# Reading the interface of a minibinder against ribosomal protein bL25

A tyrosine in a loop, just after a histidine and a proline, is the landmark of this site on large ribosomal subunit protein bL25 from Xanthomonadaceae. The site also takes in several strands and an arginine-bearing helix. The binder has 75 residues in three helices.

Target: MANHQIKAQRRKDEGKGASRRLRHAGMIPAIIYGGEQRPVSIQLNHEQIWLAQQNEWFYSSILDLNVDGGGGEKVLLRDLQRHPYRQLVMHVDFQRVSSDAKLSVAVPLHFINQATSPAGKASGVVITHELNEVHVSCLPKDLPEFIEVDLSTLSVGHVIHLSDITFPIGVELSTRLDKEHDMAVVIAKHVVIEDDTPAEEEGEGDTK

Starting binder: ESEIERAVRMIERLVENFRDQGFEGELEELLKELREKAEELERAVEKGDEEEIKEAADEFIDRADDIFEYLARNQ

Folding the sequences together gives this model.
């Protein structure tokens, strides 16, 4: 669970059409880059990646990438190229992680205590999650899998902004906060329900 | 951003990590071909012609594969 391992092999077939052949064999081409080492081309089992990419941790956690049964390498998923119209991963990009360098990662938000909040108990209120992740900067050791946003005090008509979120120690937003970039994260709005009689029933002076 | 535009942007980001290795001219030509096929695919999607979309998507994937294979060969 805290040790998210991905198994890989070095690519052996790198000629023209190799990526297509890998995919037909149930494999995905991928690359490891960054750090002081040269890039390395690898291949991954498609089923492994298809299952992994359904989880938040795949995108927001440091992964143990084990190439050919070696000692594993710490990486982040940077990009995943998907087929535009098929459920198929075409290619995966991994970046090497250094323990001494800050990372920029999109970390999911988990909203807790929403149902027990004043807004969550109120009838006729819609609570909207405007953001489900935030971009943070931190050292690898400080990277959380997710950030909890406690909604226990969320009132009707209130908005929680990025500046209202409490970040774990060592974690900060990657982007500057100012009034134009302090985005709404959660909005609790009363659904506007008109209790008035329809104008055509009253026969009247309603303007259109 | 469409899935097509996103796919192109991700491949462009990947390529950017390799520009310092002296592949710039060839990679740029491959990216040009990728962008051309992305535009063709976008036009096919706008028309809603399923057969044209399928053909254009296959060509787009082929141009993406050309880039992936080029990077793999030149490690």
């Amino acid at each position: 669970m805290a040790n998210h391992q991905i198994k890989a092999q070095r690519r052996k077939d790198e000629g023209k059409g190799a990526s297509r052949r890998l995919r037909h064999a149930g494999m995905i081409p991928a690359i490891i880059y960054g750090g002081e080492q040269r890039p390395v081309s690898i291949q991954l089992n498609h089923e492994q990646i298809w299952l992994a990419q359904q989880n938040e941790w795949f995108y927001s956690s440091i992964l143990d990438l084990n190439v050919d049964g070696g000692g594993g390498e710490k990486v982040l998923l940077r990009d995943l190229q998907r087929h535009p119209y098929r459920q198929l991963v075409m290619h995966v990009d991994f970046q090497r992680v250094s323990s001494d360098a800050k990372l920029s990662v999109a970390v999911p938000l988990h909203f807790i205590n929403q149902a027990t909040s004043p807004a969550g108990k109120a009838s006729g209120v819609v609570i909207t999650h405007e953001l489900n992740e935030v971009h943070v900067s931190c050292l690898p050791k400080d990277l959380p899998e997710f950030i909890e946003v406690d909604l226990s005090t969320l009132s009707v008509g209130h908005v929680i902004h990025l500046s209202d979120i409490t970040f774990p120690i060592g974690v900060e937003l990657s982007t500057r906060l100012d009034k134009e970039h302090d985005m709404a994260v959660v909005i609790a709005k009363h659904v506007v329900i008109e209790d008035d009689t329809p104008a055509e029933e009253e026969g009247e002076g309603d303007t259109k | 951003e469409s899935e097509i535009e996103r796919a192109v942007r991700m491949i462009e980001r990947l390529v950017e990590n390799f520009r310092d290795q002296g592949f710039e001219g060839e990679l740029e030509e491959l990216l040009k071909e990728l962008r051309e096929k992305a535009e063709e695919l976008e036009r096919a999607v706008e028309k809603g012609d399923e057969e044209e979309i399928k053909e254009a998507a296959d060509e787009f994937i082929d141009r993406a594969d050309d880039i992936f294979e080029y990077l793999a060969r030149n490690q």

Every structure and binding outcome here is computed, with nothing measured. Each candidate is built on, and compared with, the best design so far, which I call the baseline. Residues belong to the binder unless marked as the target's.

## The far end of helix 3 and the target's basic helix

Predicted binding after A72R is much weaker. A72 only grazes target S41, and with arginine there the binder has no reliable placement. A long cation may fit poorly near target R11.

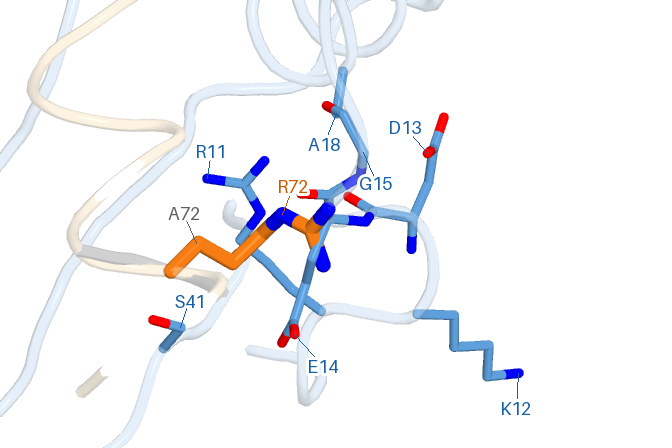
A72R overlaid on the baseline pose, with the old side chain gray, the new one orange and target residues, including R11, E14 and S41, blue. Each close-up shows one of several predicted models, with close polar atoms joined by dashes; the text counts only contacts that most of the models share.

Per the model, N17D+E69R probably lowers affinity sharply. In the baseline, N17 on helix 1 rests against target Y33, and E69 hydrogen-bonds to the backbone of target A18 and S19. The candidate yields no trustworthy complex. Reversing a charge beside a basic helix is a plausible cause, but neither change is isolated.

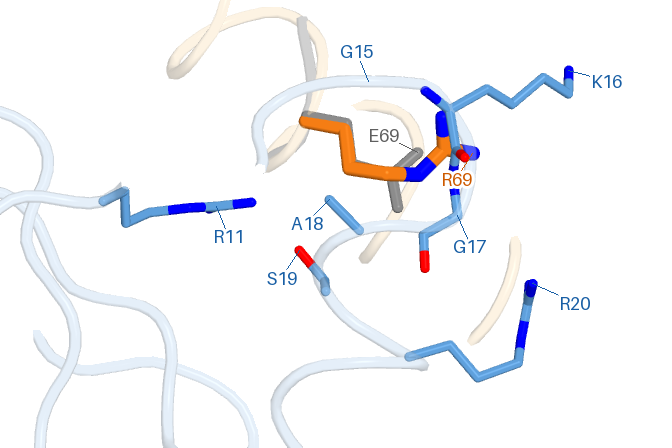
E69R overlaid on the baseline pose near target A18, S19 and R20.

A72S makes predicted binding weaker. Serine turns the glancing contact with target S41 into a hydrogen bond, while R13 loses its salt bridge to target D79. A new hydrogen bond does not always repay the cost of taking a hydroxyl out of water.

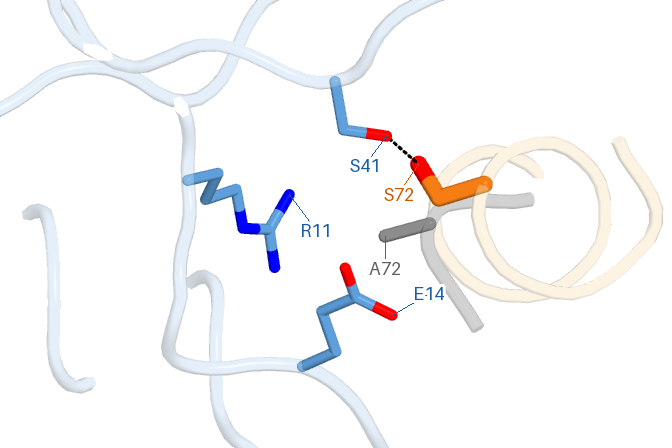
A72S with target R11, E14 and S41.

With A72I, computed binding comes out weaker than the baseline's. Isoleucine packs against target I31 and S41, and E69 picks up target G15. However, R13 loses target D79, and A57 loses target Y85. Since charged, polar and hydrophobic replacements all do worse, alanine's small size probably helps the helix sit well.

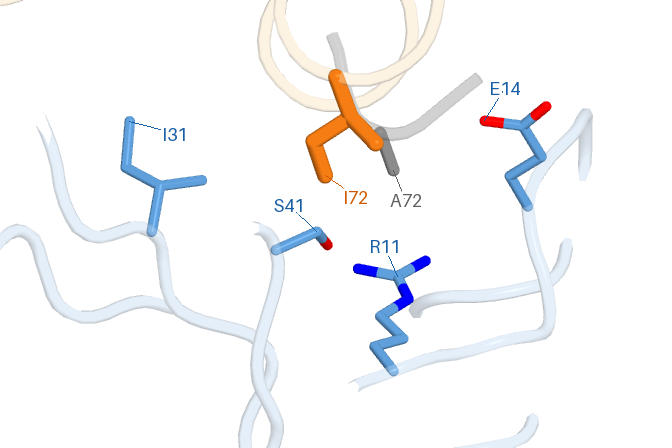
A72I beside target I31 and S41.

With D65T introduced, predicted affinity falls steeply. D65 lies against target S19 and forms a salt bridge with target R23, whereas threonine gives no convincing docked structure. The likely reason is that a neutral side chain cannot balance the arginine's charge.

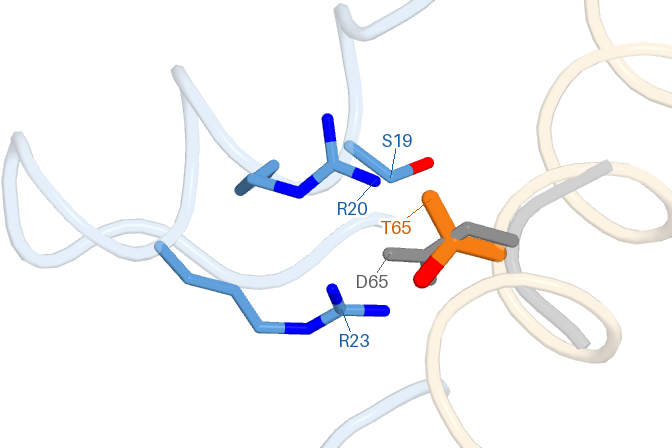
D65T overlaid on the baseline pose near target S19, R20 and R23.

## Helices 1 and 3 around the target's strands

Modelled binding after F68Y is stronger, and this candidate becomes the baseline. Phenylalanine touches target Q81 and H91, and tyrosine keeps the H91 contact. Elsewhere, A7 gains a backbone hydrogen bond with target Q81, and the bridge from R13 to target D79 goes. A ring with a hydroxyl may suit this polar patch better.

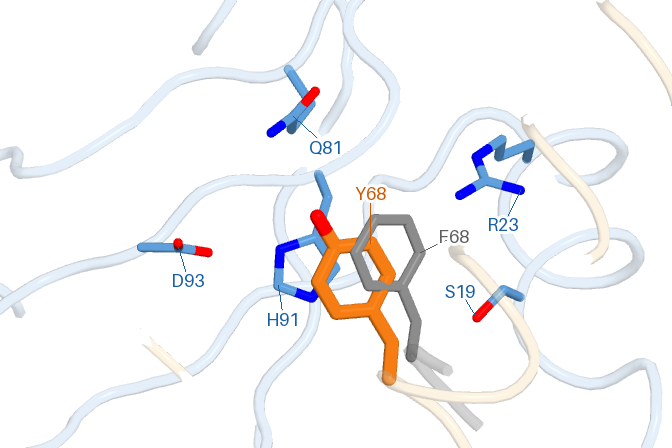
F68Y among target Q81, H91 and D93.

The model suggests that M10F lowers affinity. Methionine and phenylalanine both lie against target D79 from helix 1, so the contacts do not explain the drop.

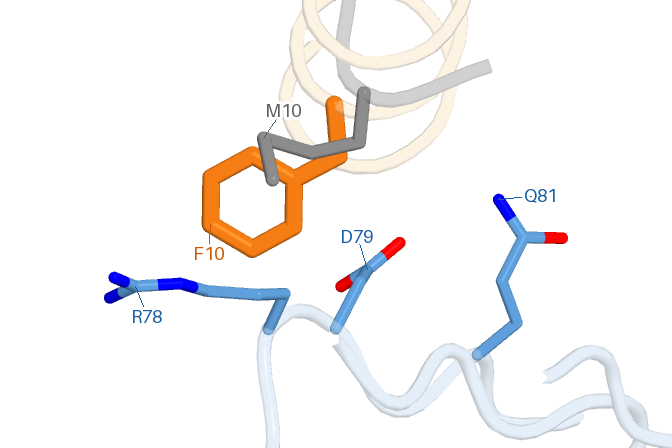
M10F with target R78, D79 and Q81.

D66Y+E69T makes computed binding far weaker. D66 hardly reaches target K16, while Y66 leans on target G15. T69 touches target E14 in place of glutamate's hydrogen bonds to target S19. The binder shifts, bringing E55 and D58 to target R20 but putting K54 near the like-charged target R86. Contacts from A7, N17 and K54 to target Q81, Y33 and Y85, respectively, disappear. Removing two acids near a basic region may be costly, though their shares cannot be separated.

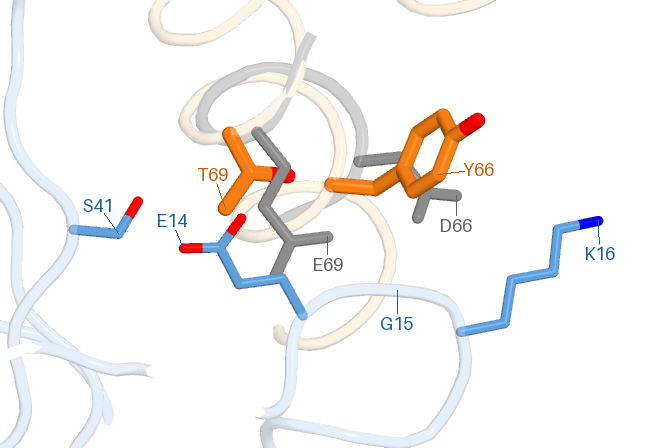
D66Y+E69T near target E14, G15 and K16, with the old binder overlaid on the new pose.

With A7G+N17K, predicted binding comes out below the baseline's. G7 loses the backbone hydrogen bond and merely brushes target Q81. K17 still meets target Y33, and R13 regains target D79. Glycine's poor helix propensity or the added positive charge could be responsible.

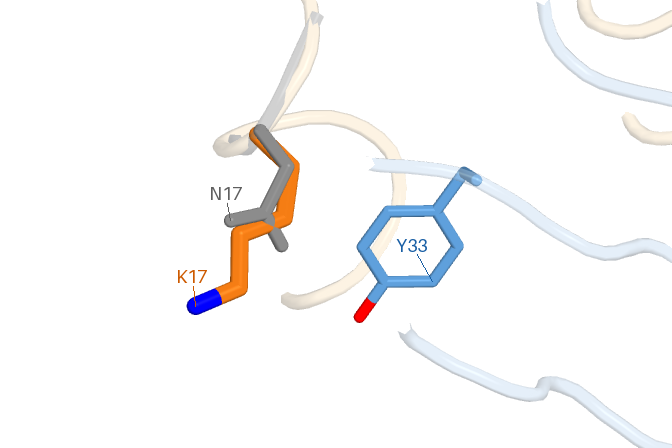
N17K beside target Y33, with the old binder overlaid on the new pose.

Once Y68S is in, modelled affinity falls a long way. The ring that rests on target H91 is gone, and no dependable pose remains. Evidently a hydroxyl without the ring's bulk and reach is not enough.

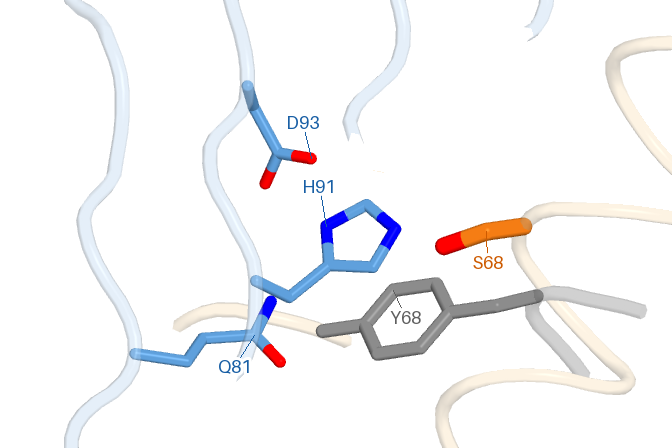
Y68S with target Q81, H91 and D93.

Binding after N17R is predicted to be weaker. Arginine keeps asparagine's contact with target Y33 but comes close to target R78, and A7 loses its bond with target Q81. Repulsion may contribute, as it might with lysine, although the earlier paired aspartate offers no evidence that an acid would help.

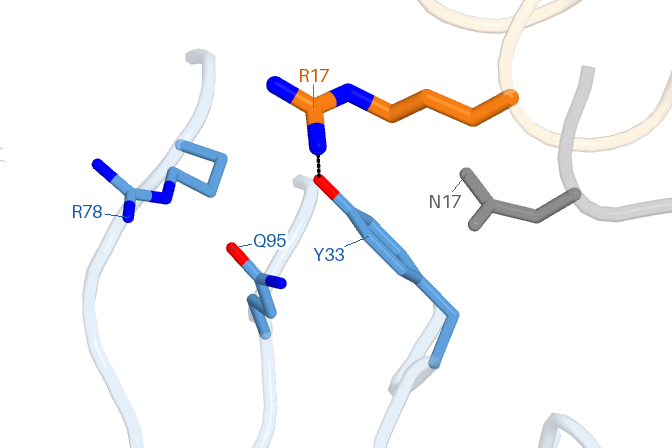
N17R near target Y33, R78 and Q95.

Per the model, A7S probably boosts affinity, so it joins F68Y in the baseline. Serine keeps the backbone hydrogen bond with target Q81 and adds another hydrogen bond to the same residue. The likely benefit is an extra polar contact that displaces nothing.

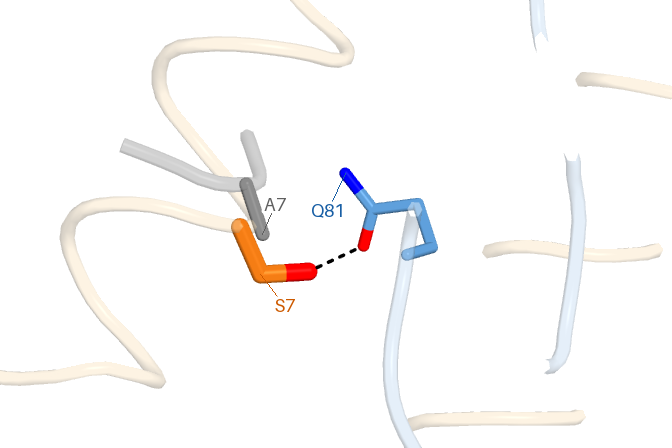
A7S beside target Q81.

F18Y+Y68H makes expected binding much weaker. Y18 keeps target P39 and adds target Y33, and H68 still touches target H91, but S7 loses its backbone bond with target Q81. The smaller ring at 68 may fill the space poorly, which would fit the serine result, but F18Y cannot be cleared.

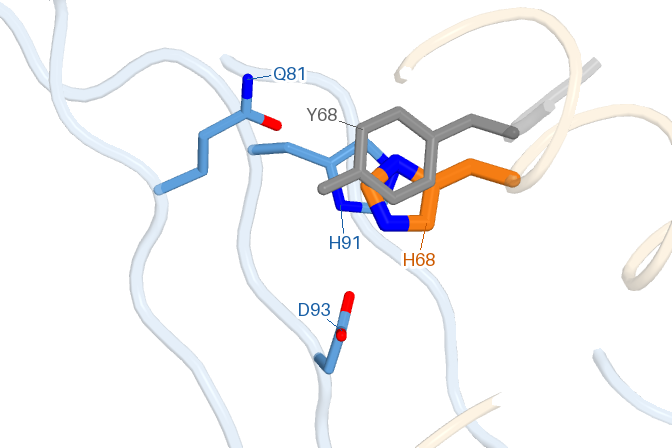
Y68H among target Q81, H91 and D93.

## The target's tyrosine loop and neighbouring strands

With M10F+I61W, computed binding comes out stronger than the baseline's, and both changes carry forward. On helix 3, W61 retains isoleucine's contacts with target H83, P84 and M90, extends to target Q81 and R82, and hydrogen-bonds to that glutamine. F10 covers target Y33, R78 and D93 as well as methionine's partner, target D79.

Around them, V45 gains target P84 and E50 gains target Y85. S7 trades its hydrogen bonds with target Q81 for packing, and N17 leaves target Y33. M10F alone does worse on an earlier baseline, so tryptophan may seat the binder in a way that accommodates F10. I61W is never tested alone, however, and the gain belongs to the pair.

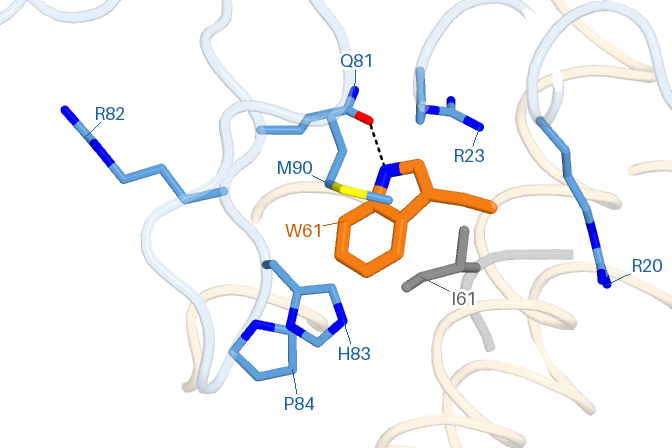
I61W with target Q81, R82, H83, P84 and M90.

With E50I introduced, predicted affinity holds steady, and the baseline keeps E50. Both side chains rest on target Y85, which suggests that this contact needs no charge. Q75 gains target P39, while L41 loses target P84 and W61 loses target H83.

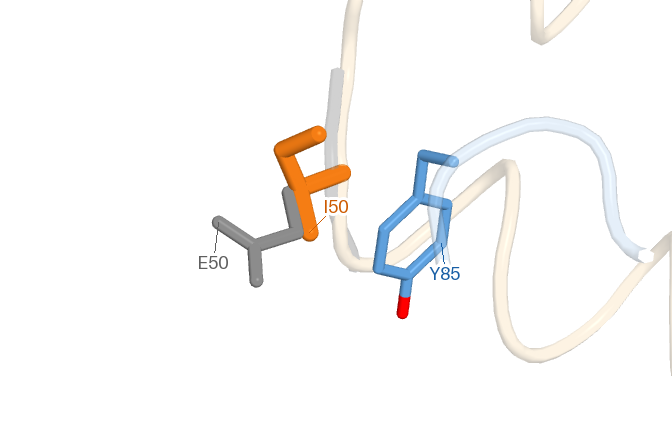
E50I beside target Y85.

Modelled binding after F10Y+L14K is far weaker. Y10 hydrogen-bonds to target D93 and reaches target Q81 but gives up target Y33 and R78. K14 swaps leucine's packing against target Y33 for a salt bridge to target D93. I4 gains target P84, but S7, F18 and L41 all lose packing. The new polar bonds apparently cannot make up for the lost coverage, though either change could dominate.

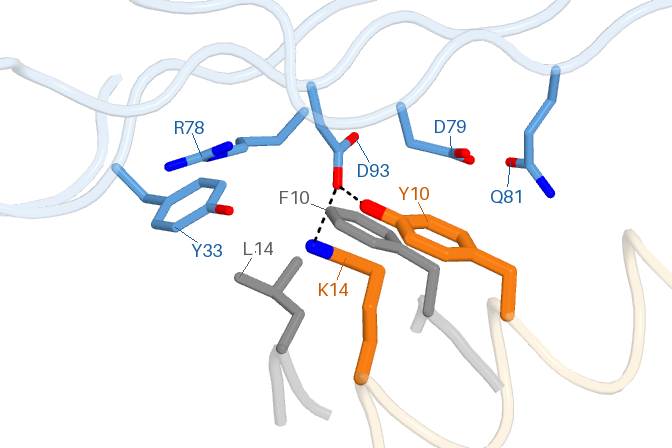
F10Y+L14K with target Y33, R78, D79, Q81 and D93.

The model suggests that K54E leaves affinity about the same, so it is not kept. K54 has no consistent partner in this baseline, while glutamate packs against target R86 and forms a salt bridge with it. Ion pairs exposed to water often add little, which may be the case here.

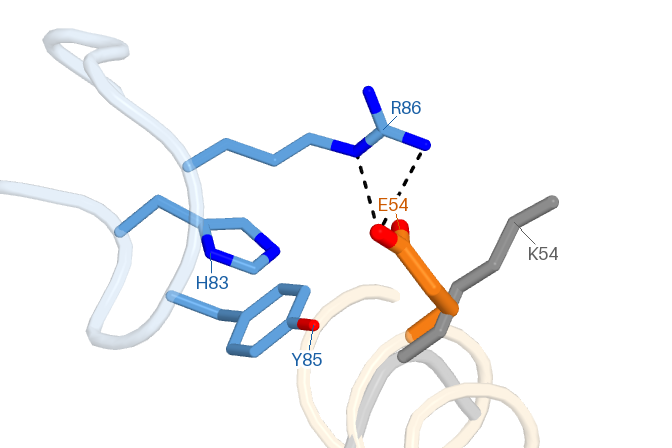
K54E near target H83, Y85 and R86.

## The whole interface

The best design is A7S+M10F+I61W+F68Y, predicted to bind far more strongly than the starting binder, with a confidently modelled interface.

Final binder: ESEIERSVRFIERLVENFRDQGFEGELEELLKELREKAEELERAVEKGDEEEIKEAADEFWDRADDIYEYLARNQ

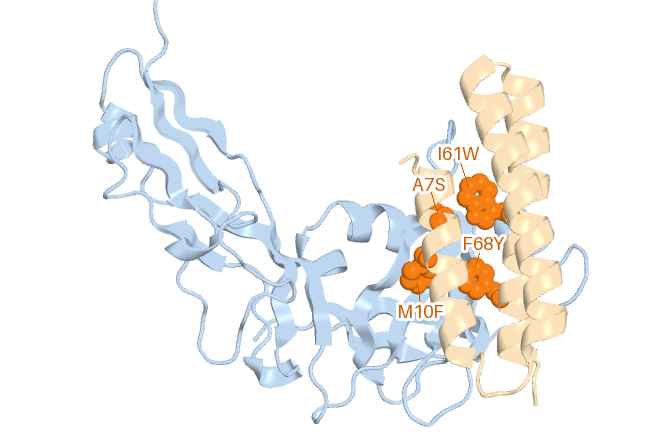
The final complex, with the target pale blue, the binder pale orange and the side chains changed from the start as orange spheres.

The predictions favor an aromatic centre with polar groups placed to meet the target's strands. W61 spans target Q81 through P84 and M90. In the final model, Y68 packs against target I31, H91 and D93 and hydrogen-bonds to target Q81 and D93. On helix 1, they favor a small serine at 7 and hydrophobic side chains at 10, 14 and 18 over target Y33 and P39, with F10 supported only alongside W61.

The favored design also meets the target's arginines with acids: D58 and D62 for target R20, D65 for target R23, and E69 for target R11. Of these, only D65 is tested alone. The predictions argue against neutralizing it, enlarging A72, shrinking the ring at 68, placing arginine at 17, or trading helix 1's hydrophobic packing for polar bonds. Positions 50 and 54, by the tyrosine loop, appear to tolerate the changes tried without benefiting from them.